Engineer: The target is a DUF1320 domain-containing protein from Ignavibacteria bacterium.

Target sequence: MYSSREDFDKVINNDDLAALTGEQGDESLFAAIESADSIIDGYLSSVCTVLPLVNVPPVIRQLSIDIGLYNLHTRVQFKDIPEWVSKKYDNAIKMLRSISKGELILPGIIPEERLSKIIIGSDEKRTFK

Starting minibinder sequence: GLSREEIARYFEEALEAAKGGDPEEVASHELNYLPNEFDFSDEEFDEALEIYNEVIEKRRAAQ

Predicted complex (target, then binder):
Amino acid sequence: MYSSREDFDKVINNDDLAALTGEQGDESLFAAIESADSIIDGYLSSVCTVLPLVNVPPVIRQLSIDIGLYNLHTRVQFKDIPEWVSKKYDNAIKMLRSISKGELILPGIIPEERLSKIIIGSDEKRTFK
Amino acid sequence: GLSREEIARYFEEALEAAKGGDPEEVASHELNYLPNEFDFSDEEFDEALEIYNEVIEKRRAAQ
Repeated sequence: MYSSREDFDKVINNDDLAALTGEQGDESLFAAIESADSIIDGYLSSVCTVLPLVNVPPVIRQLSIDIGLYNLHTRVQFKDIPEWVSKKYDNAIKMLRSISKGELILPGIIPEERLSKIIIGSDEKRTFK
Repeated sequence: GLSREEIARYFEEALEAAKGGDPEEVASHELNYLPNEFDFSDEEFDEALEIYNEVIEKRRAAQ
């Protein structure tokens, strides 16, 4: 998982989180995070080949939190989703689109194409004669 | 909405306030925070994204 219960404790008070998770408690939270991370991995697949990420950049952890929070709210059918939650989700998807296009730089991520550069170097030596 | 100068100022102030912290984490937070706080247009988001990338690139060059 790209985020944790501790991350959510920092952004939502305990009573509100309990209302969103209901009787299932942290099981509901972890399901929401896993769903968020699956969405994130879908967008990352165009720029990363090693998924799920082992070293989670801060930007990815934040996206997991924002999307996970949205997913928790969608489980409650008789409540409107707060505007701030929806706005965070919308911005998260916009950031993910920027990542998938290679426009947003992920700290500490080495693109796969650098590894394949070694193989192409062999072709350079012998293919142009 | 914010001008490019105002966006840059927010990034600079956040980086200064978190001196000794991780500038990549600070920049990630600002790119996440500002668009919603100031209801960015696509153009404003792209300007914030450019500044974010500058912070990441500058950090790499310093390493």

Analyst: All structures and effects on binding here are computed, not measured.

Engineer: The binder's loop residue Asp39 grazes target Lys87, and Ile56 in helix 3 rests on target Ile105 and Pro107. Does Asp39Tyr+Ile56Val make the binder stick better?

Analyst: No, predicted binding is far worse. The mutant has no reliable pose, so contacts cannot show which mutation is responsible.

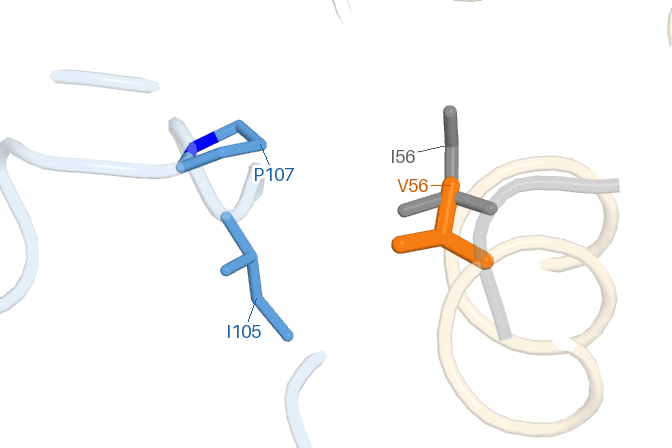
Ile56Val beside target Ile105 and Pro107, with the old side chain gray, the new one orange and target residues blue. Here and below, any dashes link polar atoms that lie close in one sampled model; some don't hold up in repeat predictions, and the text doesn't count them.

Engineer: Asn36 in binder helix 2 touches target Lys87 and hydrogen-bonds to its backbone. Were the binder to carry Asn36Trp, how would it fare?

Analyst: Likely worse than the starting design. Tryptophan lies against target Trp84, Lys87 and Lys88, which apparently does not make up for the lost hydrogen bond.

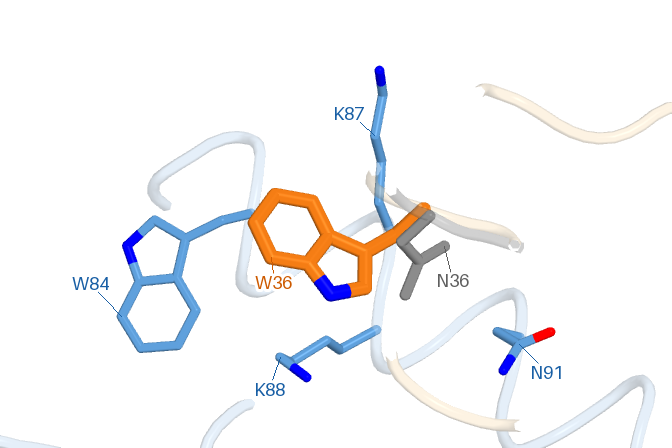
Asn36Trp with target Trp84, Lys87, Lys88 and Asn91.

Engineer: In helix 2, Glu24 touches target Pro107 and Pro35 touches target Asn91. Rate Glu24Arg+Pro35Lys: helps, hurts, or neutral?

Analyst: It is predicted to hurt badly. No dependable pose emerges with these two long, positive side chains, leaving the cause unclear.

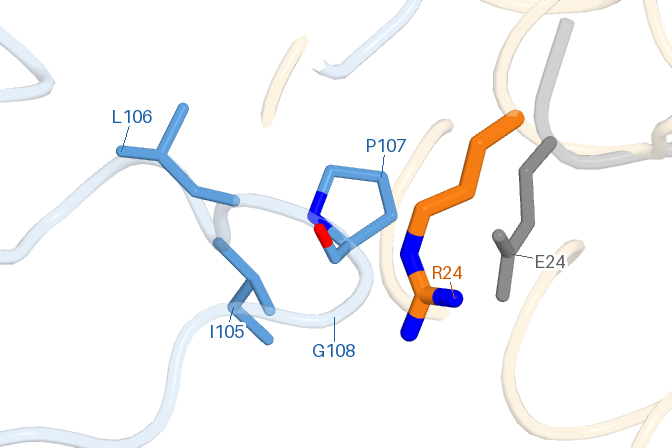
Glu24Arg overlaid on the earlier pose, near target Ile105 and Pro107.

Engineer: Asn53 in helix 3 contacts target Ile105 and hydrogen-bonds to the backbone there and at Glu103. Describe how Pro35Asn+Asn53Phe binds, with that proline replaced again.

Analyst: Far more weakly than the starting design, by prediction, with no settled pose. Phenylalanine cannot make those hydrogen bonds, which may matter, though either mutation could be responsible.

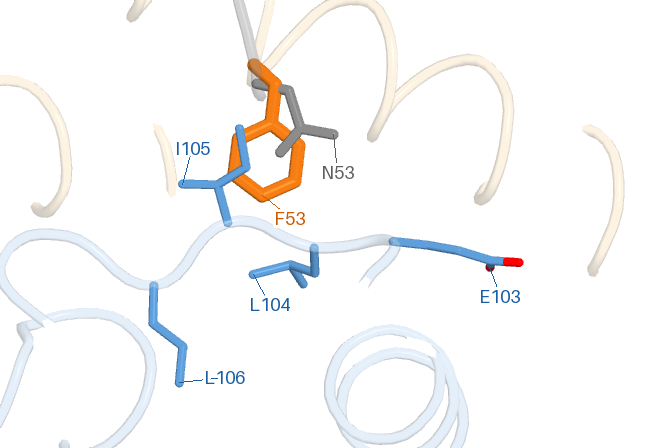
Asn53Phe overlaid on the earlier pose, near target Glu103, Leu104 and Ile105.

Engineer: Asn32 in helix 2 touches target Gln62 and hydrogen-bonds to target Asp66 and Lys88, with a backbone bond to Asn91. Is Asn32Tyr better, worse, or the same?

Analyst: Better in the predictions, making it the best design so far. Tyrosine keeps target Gln62 and the bonds to Asp66 and Lys88 while reaching Leu63 and Met95. Its ring probably covers hydrophobic surface while its hydroxyl serves the polar neighbors. Nearby, binder Asn36 trades target Lys87 for a bond to Asn91, binder Asp39 settles against Lys87, and binder Pro35 eases off Asn91.

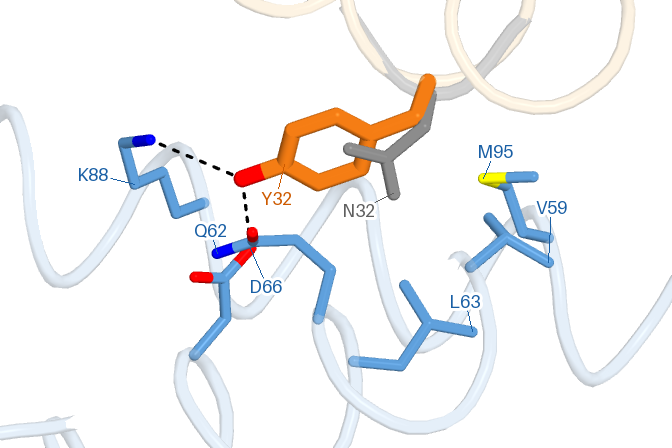
Asn32Tyr with target Leu63, Asp66, Lys88 and Met95, the old binder overlaid on the new pose.

Engineer: In helix 2, Glu25 touches target Pro58 and His29 has no stable partner. Phe45 in helix 3 meets target Lys94 and Met95. Does adding Glu25Asn+His29Tyr+Pro35Ala+Phe45Tyr improve binding?

Analyst: Yes, predicted binding improves, and all four carry forward. Asn25 touches target Pro58 and Pro107, while Tyr29 covers target Pro58 and Val59 and hydrogen-bonds to Gln62. Ala35 makes a backbone bond with target Asn91, and Tyr45 adds a hydrogen bond to target Ser98. The pose shifts, bringing binder Asp22 onto target Pro107 and binder Ile56 off it. The tyrosines plausibly help, but no mutation can take the credit alone.

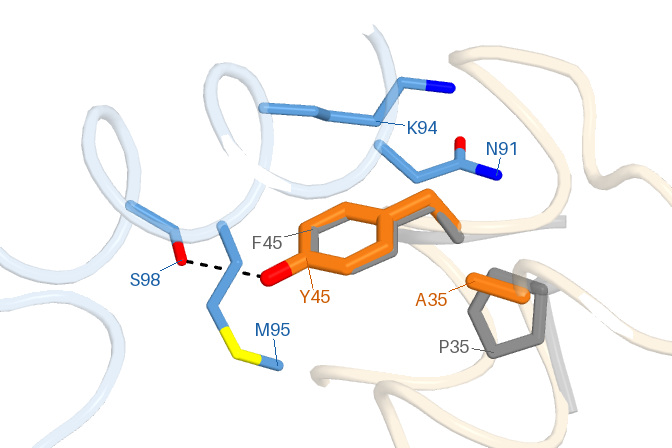
Phe45Tyr and Pro35Ala with target Asn91, Lys94, Met95 and Ser98.

Engineer: Glu24 still touches target Pro107, and Asn36 now hydrogen-bonds to target Asn91. How would Glu24Asp+Asn36Gln fare against the best design so far?

Analyst: Likely worse. Both contacts survive and Gln36 also reaches target Lys88, but binder Ser28 loses target Val59 and binder Ala35 loses its backbone bond. The altered side-chain lengths may disturb how helix 2 sits.

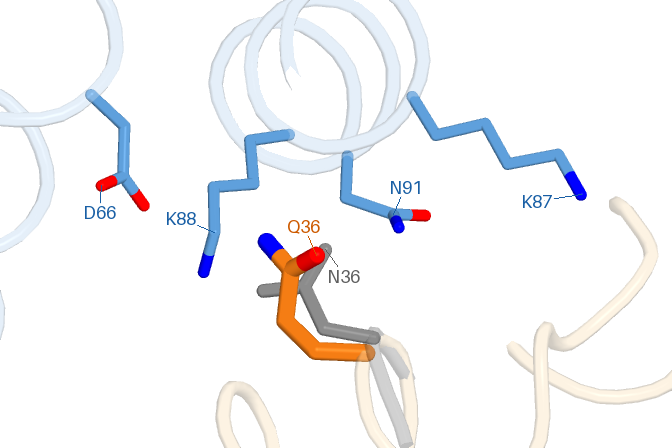
Asn36Gln with target Asp66, Lys87, Lys88 and Asn91.

Engineer: Loop residue Asp22 shares target Pro107 with Glu24, and Asp39 forms a salt bridge with target Lys87. Tyr52 in helix 3 touches target Leu104 and bonds to the Ile105 backbone. Rate Asp22Ser+Glu24Arg+Asp39Met+Tyr52Lys.

Analyst: It hurts predicted binding greatly. In a different pose, Ser22 and Lys52 have no lasting contacts, Arg24 meets target Glu103, and Met39 lies on target Trp84 and Lys87. Losing both the salt bridge and the packing against target Leu104 may contribute.

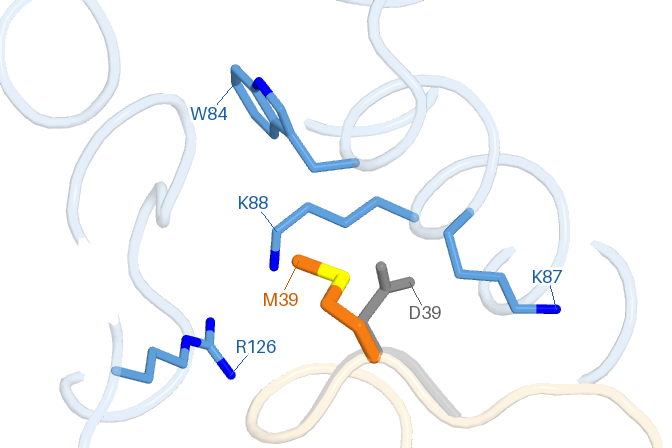
Asp39Met with target Trp84, Lys87 and Lys88, the old binder overlaid on the new pose.

Engineer: Tyr29 covers target Pro58, Val59 and Gln62. Binder Ala35 and Asn36 bond to target Asn91, and Asp39 pairs with target Lys87. Describe how Tyr29Val+Ala35Tyr+Asn36Thr+Asp39Tyr binds.

Analyst: Much more weakly, as modelled, in a shifted pose. Tyr35 gains contacts with target Asn91 and Lys94, but Val29 misses target Gln62, Thr36 makes no hydrogen bond, and Tyr39 touches target Lys87 without a salt bridge. Those losses probably outweigh the gain.

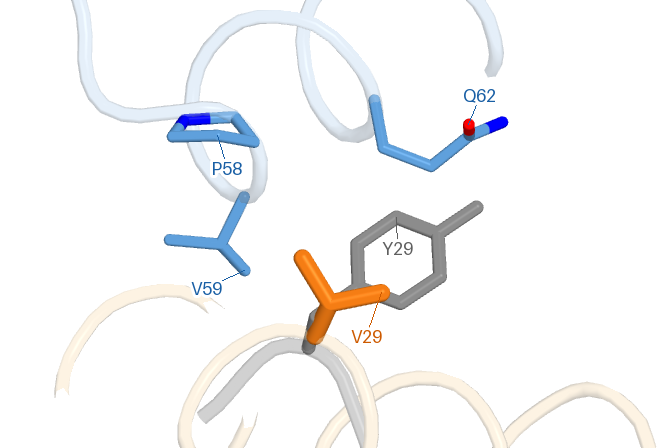
Tyr29Val with target Pro58, Val59 and Gln62.

Engineer: With Glu24 on target Pro107, and Tyr52 on target Leu104 and the Ile105 backbone, is Glu24Leu+Tyr52Met better, worse, or the same?

Analyst: Better by prediction, so this becomes the best design so far. Leu24 reaches target Ile105 as well as Pro107, and Met52 keeps target Leu104. Hydrophobic side chains seem to suit this nonpolar loop, though their separate effects are unknown. The gain comes despite binder positions 52 and 53 each losing a hydrogen bond to the target backbone, and binder Asp46 nearing the like-charged target Glu103.

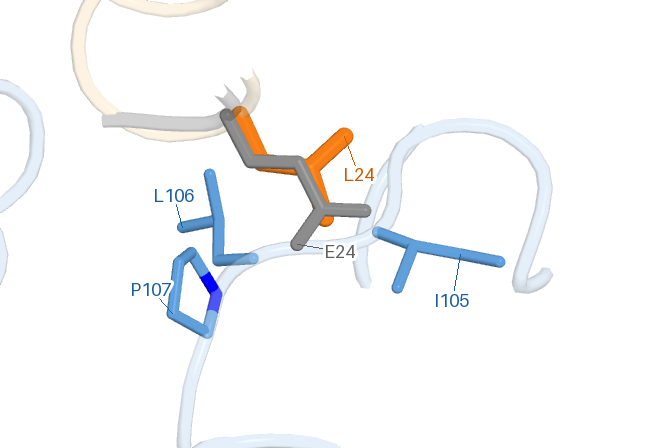
Glu24Leu with target Ile105, Leu106 and Pro107.

Engineer: Tyr10 in helix 1 has no regular target contact, while Ser28 in helix 2 touches target Val59 and Leu104. How would Tyr10Arg+Ser28Ala fare?

Analyst: Likely on par with the best design so far, so neither is kept. Arg10 also finds no partner, and Ala28 preserves both contacts, which probably explains the tie.

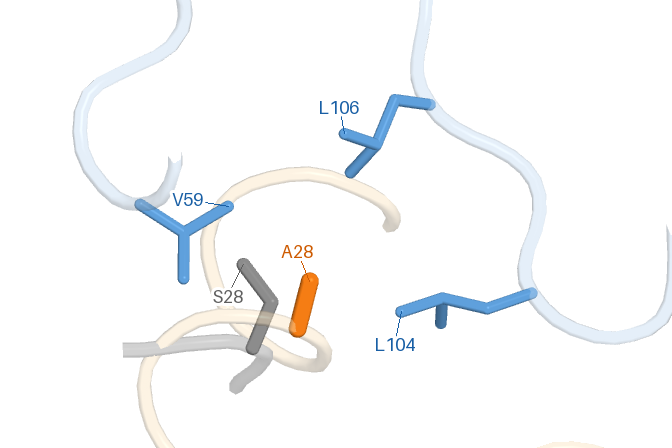
Ser28Ala with target Val59, Leu104 and Leu106.

Engineer: Rate Ser28Ala alone, at that same contact with target Val59 and Leu104.

Analyst: Neutral in the predictions, and serine stays. Alanine touches the same pair, suggesting the hydroxyl adds little.

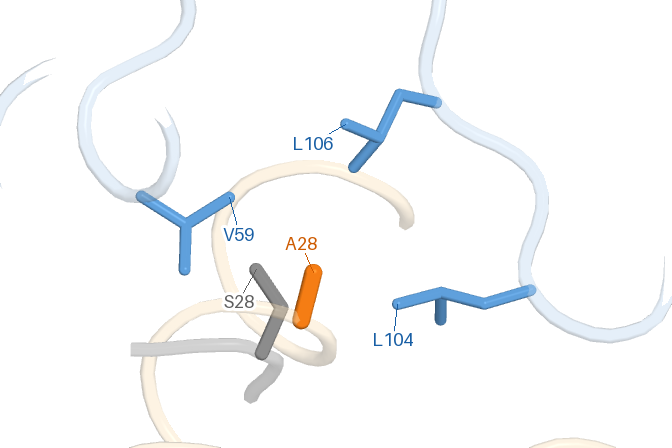
Ser28Ala alone, beside target Val59, Leu104 and Leu106.

Engineer: Tyr29 hydrogen-bonds to target Gln62, and Asp42 in helix 3 forms a salt bridge with target Lys94. Describe how Tyr29Met+Asp42Arg binds.

Analyst: It is expected to bind more weakly. Met29 keeps target Pro58 and Val59 but loses Gln62, while Arg42 gives up the salt bridge and approaches target Arg97. Binder Tyr32 also slips off target Val59. Reduced packing and charge repulsion could both contribute.

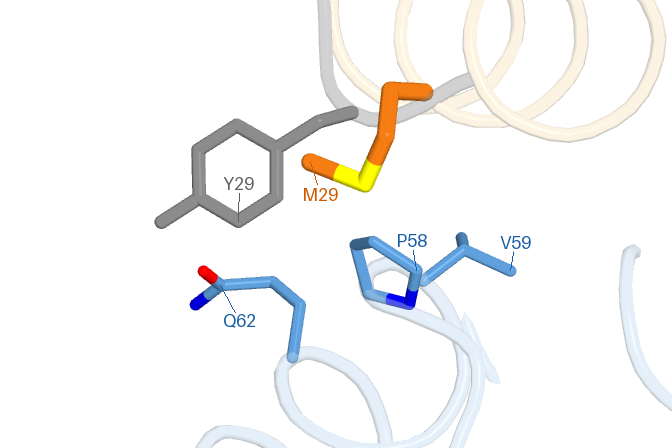
Tyr29Met with target Pro58, Val59 and Gln62.

Engineer: Asp22 rests on target Pro107. Is Asp22Val better, worse, or the same?

Analyst: About the same, as computed, and it is not kept. Valine also touches Pro107, so this contact seems not to need a charge.

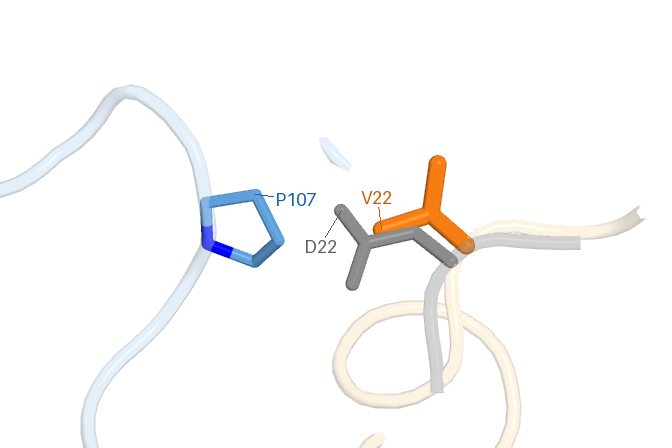
Asp22Val beside target Pro107.

Engineer: Along helix 3, Asp42 pairs with target Lys94, and Tyr45 contacts target Lys94, Met95 and Ser98. Met52 touches target Leu104, and Asn53 grazes target Glu103. Does Asp42Tyr+Tyr45Leu+Met52Phe+Asn53Arg make the binder stick better?

Analyst: No, predicted binding is much worse, with no trustworthy pose. Removing the salt bridge and the hydrogen bond to target Ser98 is a possible cause, but there are no contacts to confirm it.

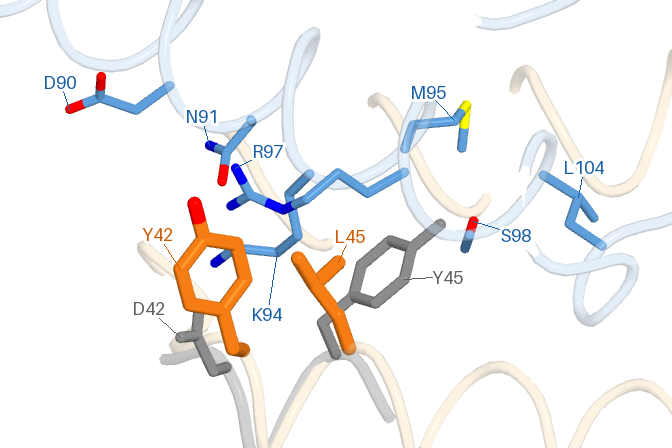
Tyr45Leu and Asp42Tyr overlaid on the earlier pose, near target Lys94, Met95, Arg97 and Ser98.

Engineer: Ala35 has a backbone hydrogen bond with target Asn91. Were the binder to carry Ala35Val, how would it fare?

Analyst: Likely on par, so alanine stays. Valine leans on Asn91 without that bond, perhaps an even trade.

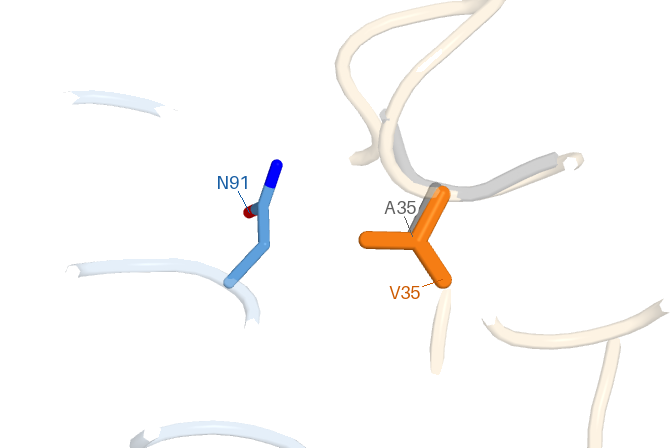
Ala35Val beside target Asn91.

Engineer: Tyr29 lies across target Pro58, Val59 and Gln62, hydrogen-bonding to the last. Rate Tyr29Phe.

Analyst: Predicted neutral, and tyrosine stays. Phenylalanine covers all three without the hydrogen bond, suggesting that the ring matters more than the hydroxyl.

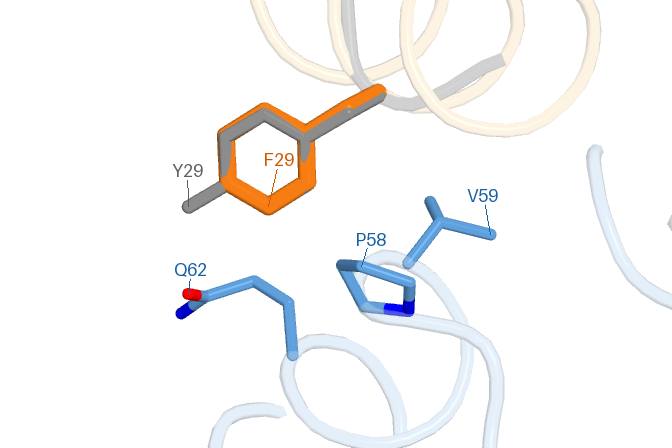
Tyr29Phe with target Pro58, Val59 and Gln62.

Engineer: Leu24 touches target Ile105 and Pro107, Asn25 touches target Pro58 and Pro107, and loop residue Ser41 brushes target Lys94. With the Tyr29 ring replaced too, describe how Leu24Val+Asn25Gly+Tyr29Leu+Ser41Glu binds.

Analyst: More weakly, by prediction. Val24 loses target Ile105, Gly25 holds no contact, Leu29 loses target Pro58, and Glu41 remains marginal. Binder Met52 also leaves target Leu104. The smaller side chains probably cover too little of the nonpolar surface.

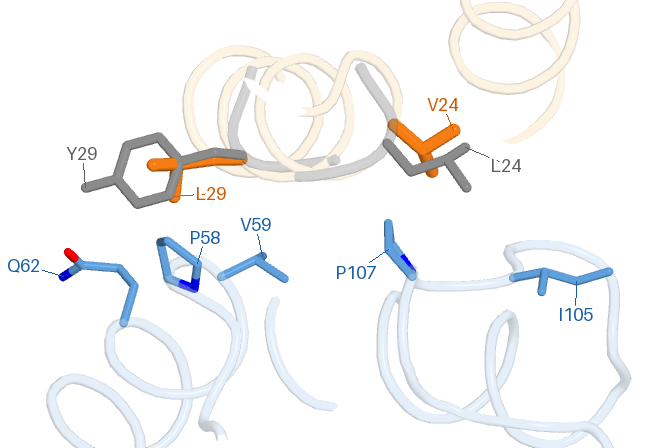
Tyr29Leu and Leu24Val with target Pro58, Val59, Gln62, Ile105 and Pro107.

Engineer: Tyr32 now contacts target Val59, Gln62, Leu63, Asn91, Ala92 and Met95, and hydrogen-bonds to Asp66 and the Lys88 backbone. Is Tyr32Ile better, worse, or the same?

Analyst: Worse, as modelled. Isoleucine retains target Val59, Leu63, Asn91 and Met95 but loses the rest, including both hydrogen bonds. This site appears to reward reach and a polar tip as well as hydrophobicity.

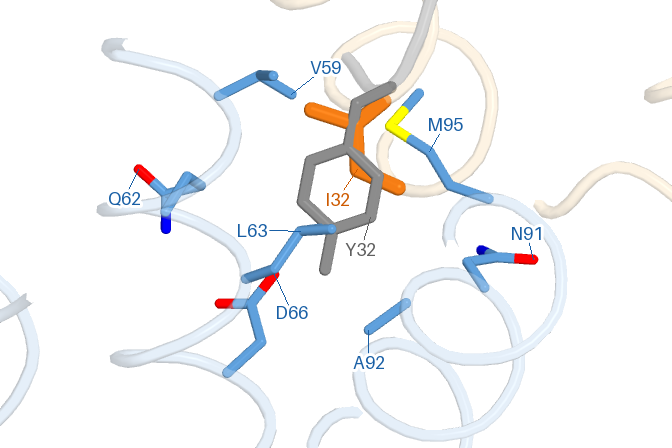
Tyr32Ile with target Val59, Leu63, Asp66, Asn91 and Met95.

Engineer: Which design is best overall?

Analyst: The one carrying Glu24Leu+Glu25Asn+His29Tyr+Asn32Tyr+Pro35Ala+Phe45Tyr+Tyr52Met. It is predicted to bind far better than the starting design, with a confidently modelled interface.

Final sequence: GLSREEIARYFEEALEAAKGGDPLNVASYELYYLANEFDFSDEEYDEALEIMNEVIEKRRAAQ

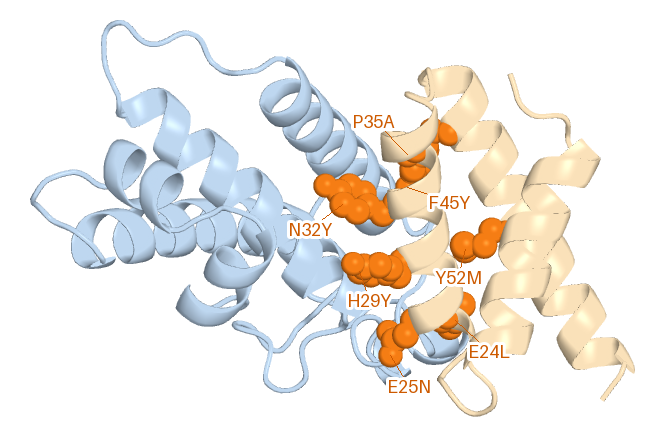
The final complex, with the target pale blue, the binder pale orange and side chains that differ from the start as orange spheres.

Engineer: What does this target want from a binder?

Analyst: The predictions favor tyrosine at binder position 32, packing against target Leu63 and Met95 and bonding to Asp66. Single mutations support that choice directly. They also favor asparagine over tryptophan at 36, where it ends up bonding to target Asn91.

With less certainty, because most mutations came in groups, they favor an aromatic ring at binder position 29, over target Pro58, Val59 and Gln62, with tyrosine and phenylalanine doing about equally well. The same caution applies to hydrophobic Leu24 and Met52 against the target's Leu104 to Pro107 loop, Tyr45 beside target Met95 and Ser98, and acidic Asp39 and Asp42 opposite target Lys87 and Lys94.

The binder tolerates valine at 22 or 35, alanine at 28 and arginine at 10. The predictions disfavor mutants that remove the ring at 29 or 32, give up the salt bridges, or place positive side chains at 24, 35, 42, 52 or 53, although none of those charges appears as a lone mutation.